The target is the photolyase/cryptochrome alpha/beta domain of Drosophila melanogaster Cryptochrome-1.

Target sequence: GANVIWFRHGLRLHDNPALLAALADKDQGIALIPVFIFDGESAGTKNVGYNRMRFLLDSLQDIDDQLQAATDGRGRLLVFEGEPAYIFRRLHEQVRLHRICIEQDCEPIWNERDESIRSLCRELNIDFVEKVSHTL

Starting nanobody, numbered sequentially along the chain: DVQLVESGGGLVQPGGSLRLSCAASGFTFYDAAVGWFRQAPGKEREFIGAIRRGGDSTYYAVSEKGRFTISRDNSKNTLYLQMNSLRPEDTAVYYCAAQELYILGFPNSLAYFYWGQGTLVTVSS

All structures and changes in binding described here are computed predictions, unconfirmed by measurement.

## Step 1: Positions 102 and 108

In the binder's CDR3 loop, Tyr102 rests on target strand residues Leu78 and Phe80, and Asn108 on the same leucine. What does p.Tyr102Asn + p.Asn108Glu do?

The pair is predicted to be deleterious, so the starting design remains the running best. No reliable pose emerges, leaving no contacts to explain why.

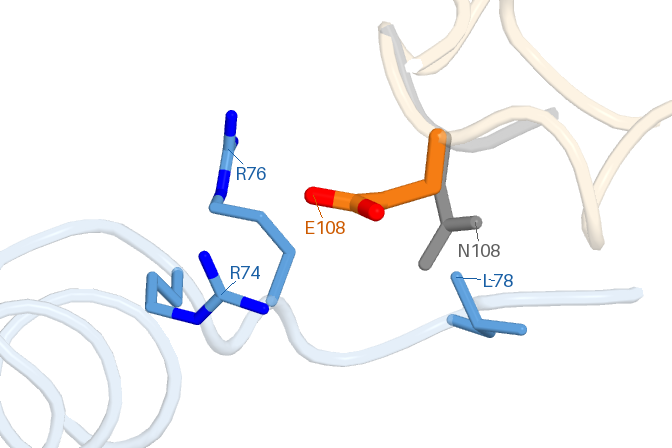
Binder p.Asn108Glu near target Arg74, Arg76 and Leu78, with the old side chain gray, the new one orange and target residues blue. The close-ups each come from a single predicted structure, whose polar contacts are dashed; the description keeps to bonds found in a majority of the models.

## Step 2: Positions 101 and 114

Binder Leu101 touches target Glu81 and Tyr86, pairing backbones with the former, while binder Tyr114 leans on and hydrogen-bonds to target Arg90. How does p.Leu101Phe + p.Tyr114His fare?

It is computed to be unfavorable and is dropped. The modelled complex is too uncertain to implicate either the bulkier phenylalanine or the shorter histidine.

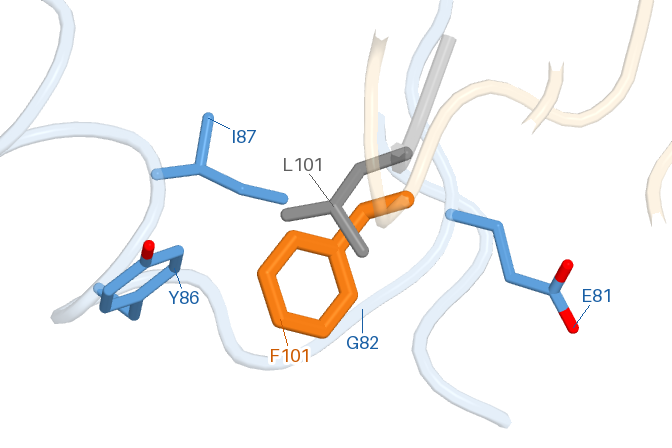
Binder p.Leu101Phe beside target Glu81, Tyr86 and Ile87.

## Step 3: Positions 102, 105 and 107

Binder Tyr102 lies against target Leu78 and Phe80, binder Gly105 grazes target Leu77, and binder Pro107 has no lasting contact. What follows from p.Tyr102Asn + p.Gly105Ser + p.Pro107Ser?

The trio is predicted to be beneficial and becomes the running best. Asn102 hydrogen-bonds to target Glu81 through backbone and side chain. Ser105 bonds to the target backbone at Leu77 and Val79 and touches Leu78, while Ser107 bonds to target Arg76. These polar links probably fasten the loop along the strand, though no substitution can be credited alone.

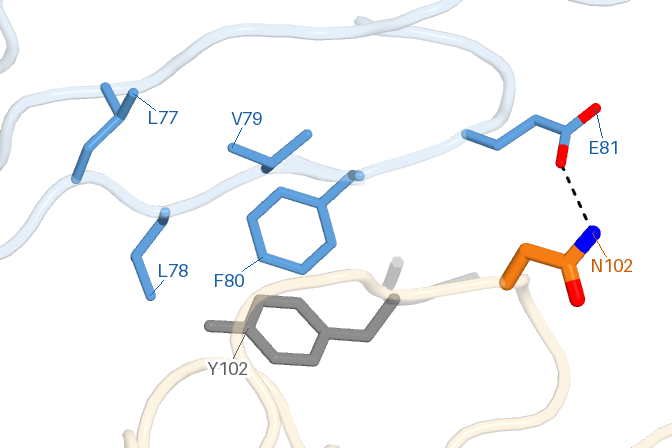
Binder p.Tyr102Asn along target Leu77 through Glu81.

## Step 4: Positions 104 and 110

Binder Leu104 contacts and pairs backbones with target Val79. Binder Leu110 nestles among target Ile33, Leu78 and Gln94, its backbone bonding to the last. Does p.Leu104Arg + p.Leu110Tyr help?

No, it is computed to be unfavorable and is set aside. Arg104 still touches Val79 and bonds to target Gln61, but the backbone pairing disappears. Tyr110 trades Gln94 for target Val95. Lost hydrogen bonds, including binder Ser105's to Val79, may outweigh the gains.

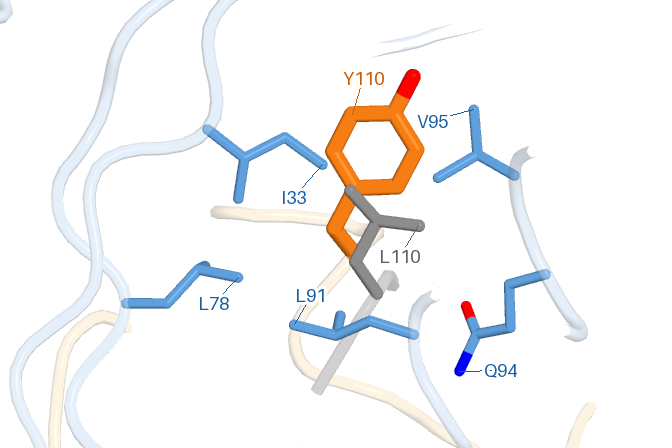
Binder p.Leu110Tyr among target Ile33, Leu78, Gln94 and Val95.

## Step 5: Position 105

Binder Ser105 bonds to the target backbone at Leu77 and Val79 and touches Leu78. What happens with p.Ser105Tyr?

The substitution is predicted to be deleterious, so serine stays. Tyrosine bonds instead to the target backbone at Leu60 and Gln61, and lies against Gln61, Leu77 and Val79. Its hydroxyl probably projects too far to replace serine's close-range bonds.

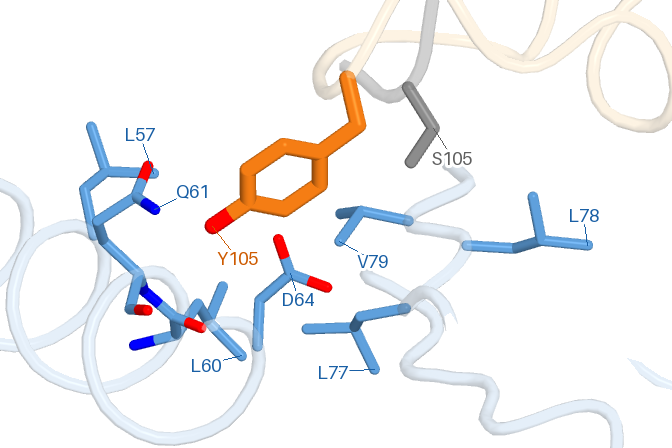
Binder p.Ser105Tyr with target Leu60, Gln61, Leu77 and Val79.

## Step 6: Positions 110 and 114

Binder Leu110 meets target Ile33, Leu78 and Gln94, and binder Tyr114 engages target Arg90. What is the effect of p.Leu110Trp + p.Tyr114Val?

It is computed to be strongly unfavorable and is discarded. Without a dependable pose, crowding by tryptophan and loss of tyrosine's hydrogen bond remain guesses.

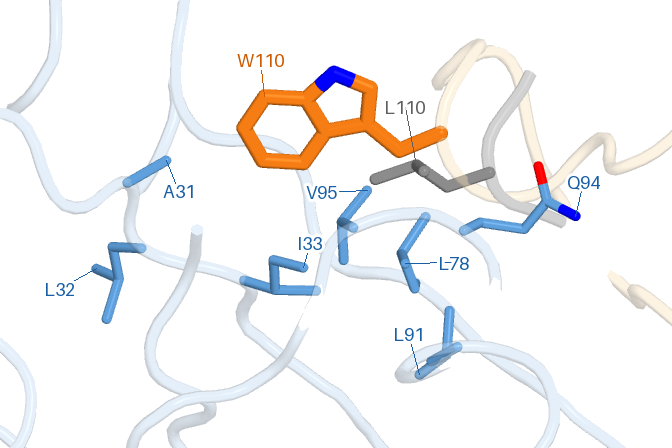
Binder p.Leu110Trp among target Ile33, Leu78, Leu91 and Gln94.

## Step 7: Positions 99 and 110

Binder Gln99 only brushes target Phe80, whereas binder Leu110 spans target Ile33, Leu78 and Gln94. How does p.Gln99Leu + p.Leu110Val compare?

The pair is predicted to be deleterious, and the running best stands. Leu99 finds no steady partner, Val110 retains only Leu78, and the binder shifts on the target. Valine may be too short to bridge this patch.

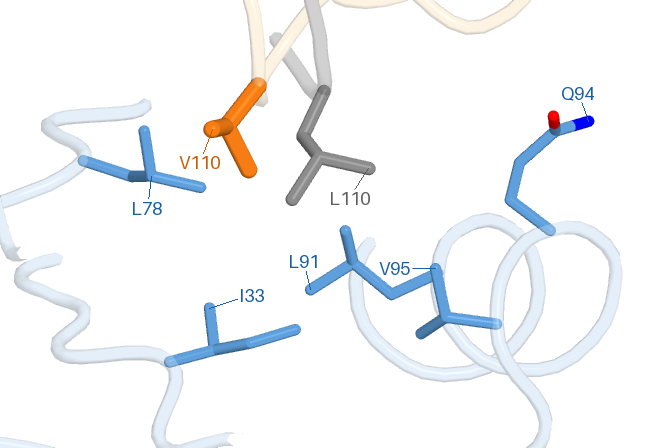
Binder p.Leu110Val facing target Ile33, Leu78 and Gln94.

## Step 8: Positions 101 and 107

Binder Leu101 now sits on target helix residues Tyr86 and Ile87, and binder Ser107 bonds to target Arg76. What comes of p.Leu101Ile + p.Ser107Pro?

It is predicted to be neutral and is not kept. Ile101 adds contact with target Phe80 and a backbone bond to target Glu81, while proline gives up the Arg76 bond. Gain and loss may cancel, or both may be small.

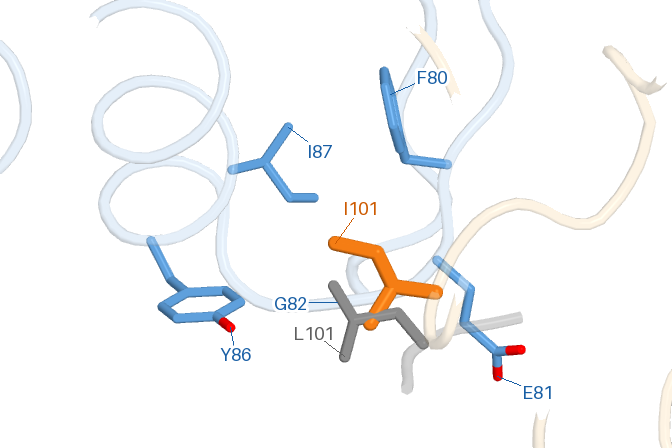
Binder p.Leu101Ile near target Phe80, Glu81, Tyr86 and Ile87.

## Step 9: Positions 101 and 104

Binder Leu101 touches target Tyr86 and Ile87, and binder Leu104 pairs with target Val79. Where does p.Leu101Ile + p.Leu104Arg lead?

This combination is computed to be favorable and becomes the running best. Ile101 adds target Glu81 to its helix contacts. Arg104 reaches target Leu57 and, unlike in step 4, preserves the Val79 backbone bond. Broader packing around an intact pairing plausibly helps, though the two contributions are not separated.

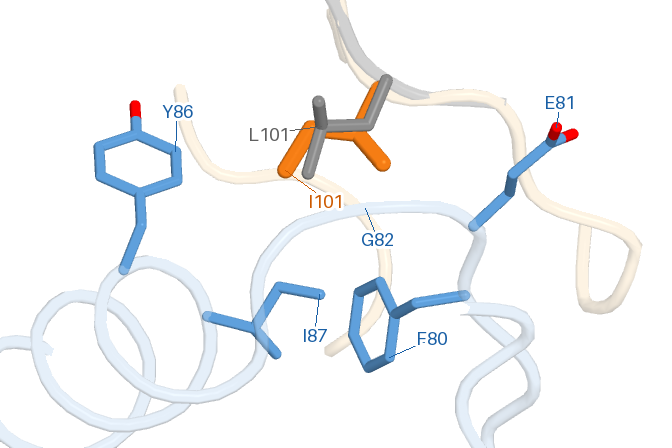
Binder p.Leu101Ile against target Glu81, Tyr86 and Ile87.

## Step 10: Positions 101, 103 and 111

Binder Ile101 contacts target Glu81, Tyr86 and Ile87. Binder Ile103 rests on target Phe80, and binder Ala111 skims target Leu78 and Phe80. What about p.Ile101Asn + p.Ile103Leu + p.Ala111Ile?

The set is predicted to be strongly deleterious and is dropped. No trustworthy pose shows why, although polar asparagine may suit the largely hydrophobic helix surface poorly.

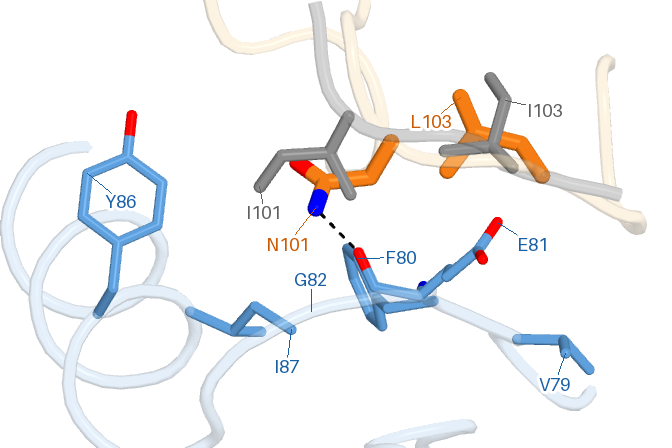
Binder p.Ile101Asn + p.Ile103Leu near target Phe80, Glu81, Tyr86 and Ile87.

## Step 11: Positions 105 and 114

Binder Ser105 bonds to the target backbone at Leu77 and Val79, and binder Tyr114 to target Arg90. How does the design respond to p.Ser105Ile + p.Tyr114Gln?

The change is computed to be highly unfavorable, so both residues stay. Isoleucine lacks a hydroxyl and glutamine a ring; either loss could matter, but the binder cannot be placed reliably enough to tell.

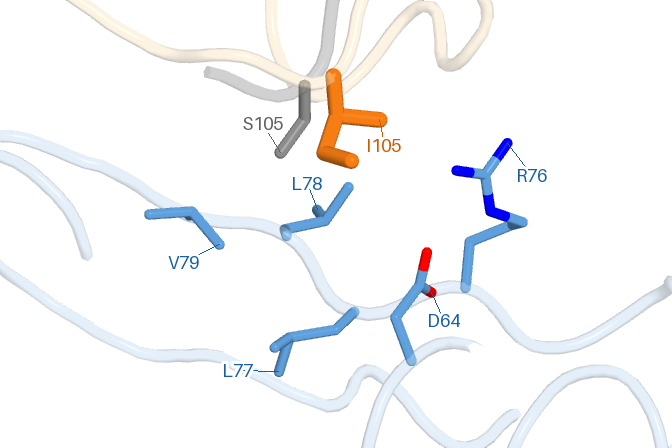
Binder p.Ser105Ile beside target Leu77, Leu78 and Val79.

## Step 12: Position 108

Binder Asn108 lies against target Leu78. What does p.Asn108Glu do by itself?

It is predicted to be beneficial and joins the running best. Glu108 keeps the Leu78 contact and forms a salt bridge with target loop residue Arg76, the likely source of the gain. Both substitutions from step 1 are now present, suggesting that their value depends on the surrounding loop.

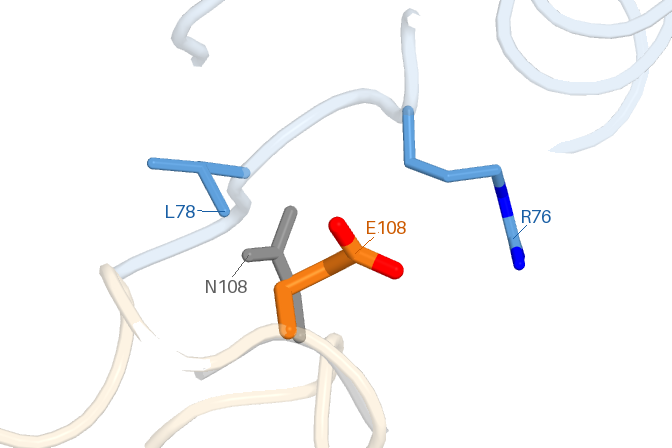
Binder p.Asn108Glu with target Arg76 and Leu78.

## Step 13: Positions 55 and 108

Binder Gly55, in CDR2, has no stable target contact, while binder Glu108 engages target Arg76 and Leu78. What results from p.Gly55Thr + p.Glu108Asp?

The pair is computed to be strongly unfavorable and is rejected. Asp108 touches only Leu78, and binder Tyr114 lets go of target Arg90. Aspartate is probably too short for the salt bridge, though Thr55, which stays off the target, could act indirectly.

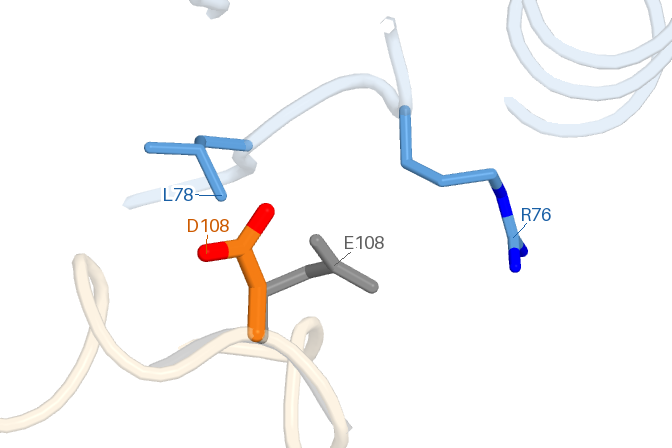
Binder p.Glu108Asp with target Arg76 and Leu78.

## Step 14: Positions 30, 104 and 109

Binder Tyr30, in CDR1, has no steady target partner. Binder Arg104 meets target Leu57 and Val79, and binder Ser109 grazes target Gln94. How does p.Tyr30Gly + p.Arg104Leu + p.Ser109Pro fare?

It is predicted to be neutral, leaving the running best in place. Gly30 stays clear and Pro109 still grazes Gln94. Leu104 loses Leu57 but keeps the Val79 backbone bond, which may matter more than the side chain.

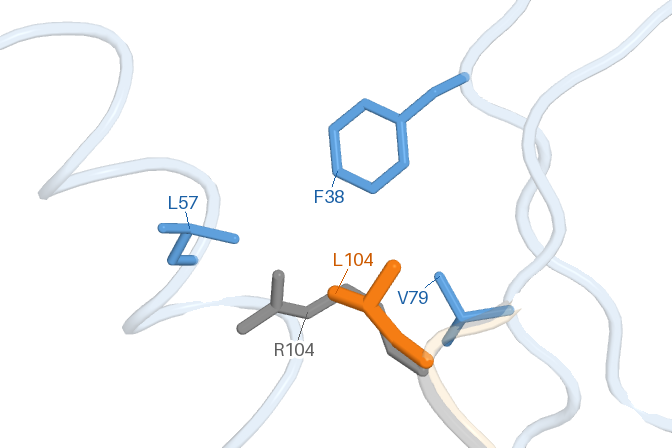
Binder p.Arg104Leu near target Phe38, Leu57 and Val79.

## Step 15: Positions 33, 52 and 104

Binder Ala33 and Arg52 make no lasting target contact, while binder Arg104 touches target Leu57 and Val79. What does p.Ala33Ser + p.Arg52Lys + p.Arg104Leu bring?

This too is computed to be neutral and is not adopted. Binder Ser33 and Lys52 remain unengaged. Leu104 touches target Phe38 and still pairs with Val79, so arginine's charge appears dispensable.

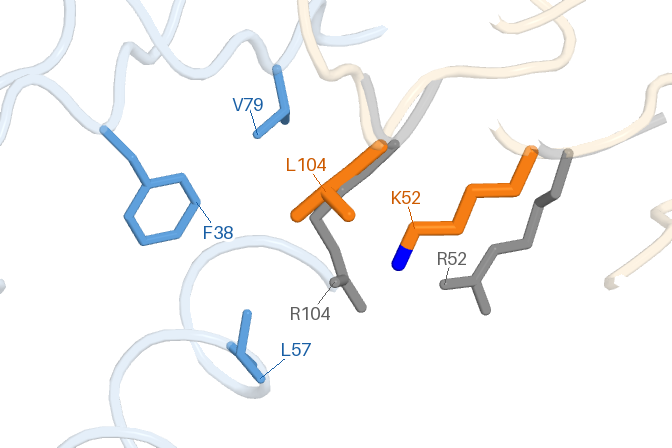
Binder p.Arg104Leu + p.Arg52Lys, with target Phe38, Leu57 and Val79.

## Step 16: Positions 102, 104 and 111

Binder Asn102 bonds to target Glu81, binder Arg104 contacts target Leu57 and Val79, and binder Ala111 brushes target Leu78 and Phe80. What follows from p.Asn102His + p.Arg104Tyr + p.Ala111Met?

The trio is predicted to be neutral and is not carried forward. His102 keeps the backbone bond to Glu81 but loses the side-chain one. Tyr104 adds target Phe38 and its own Glu81 bond, and Met111 settles onto Leu78 and Phe80. Losses elsewhere, notably binder Glu108's salt bridge, may offset these gains.

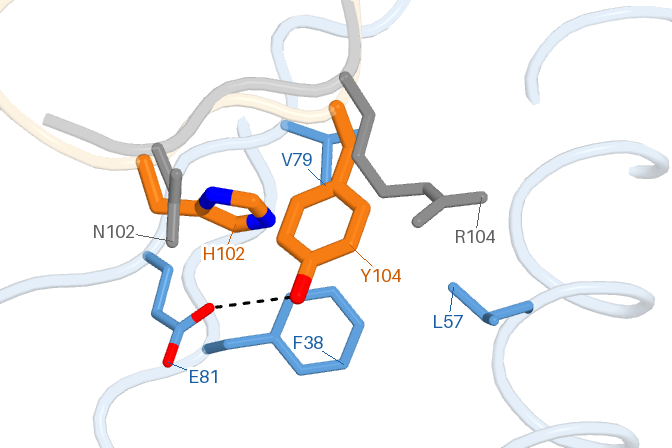
Binder p.Arg104Tyr + p.Asn102His among target Phe38, Leu57, Val79 and Glu81.

## What the predictions favor

The best design overall comes from step 12: DVQLVESGGGLVQPGGSLRLSCAASGFTFYDAAVGWFRQAPGKEREFIGAIRRGGDSTYYAVSEKGRFTISRDNSKNTLYLQMNSLRPEDTAVYYCAAQEINIRSFSESLAYFYWGQGTLVTVSS

It carries p.Leu101Ile + p.Tyr102Asn + p.Leu104Arg + p.Gly105Ser + p.Pro107Ser + p.Asn108Glu and is computed to be far more favorable than the start, with moderate confidence in its interface.

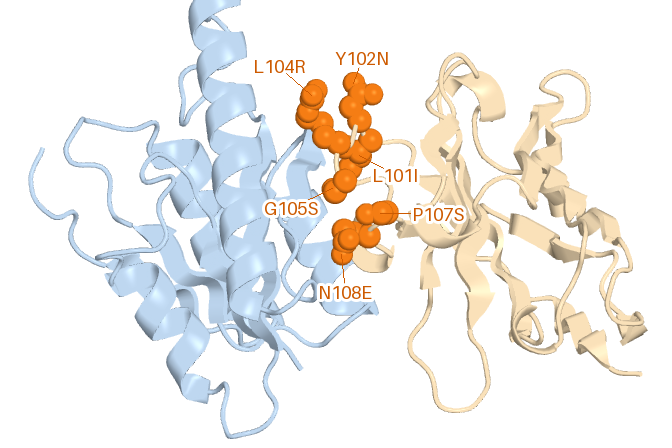
The final complex, with the target pale blue, the binder pale orange and side chains that differ from the start as orange spheres.

The predictions favor a CDR3 that follows the target strand from Leu78 to Glu81. Binder positions 102 and 104 supply backbone bonds, with asparagine or histidine tolerated at the first and arginine, leucine or tyrosine at the second. A small hydroxyl suits binder position 105, and glutamate at 108 has the reach to pair with target Arg76.

Around this core, they favor isoleucine or leucine at binder position 101, against target Tyr86 and Ile87, and leucine at 110, against target Ile33 and Gln94. Binder Ile103 covers target Phe80, and binder Phe113 and Tyr114 lay aromatic rings against target Arg90, though none of these three is tested alone.

The predictions disfavor bulk at binder position 105. They also disfavor combinations that put asparagine or phenylalanine at 101, shorten Glu108, resize Leu110 or replace Tyr114, although each of those substitutions shares the blame with others.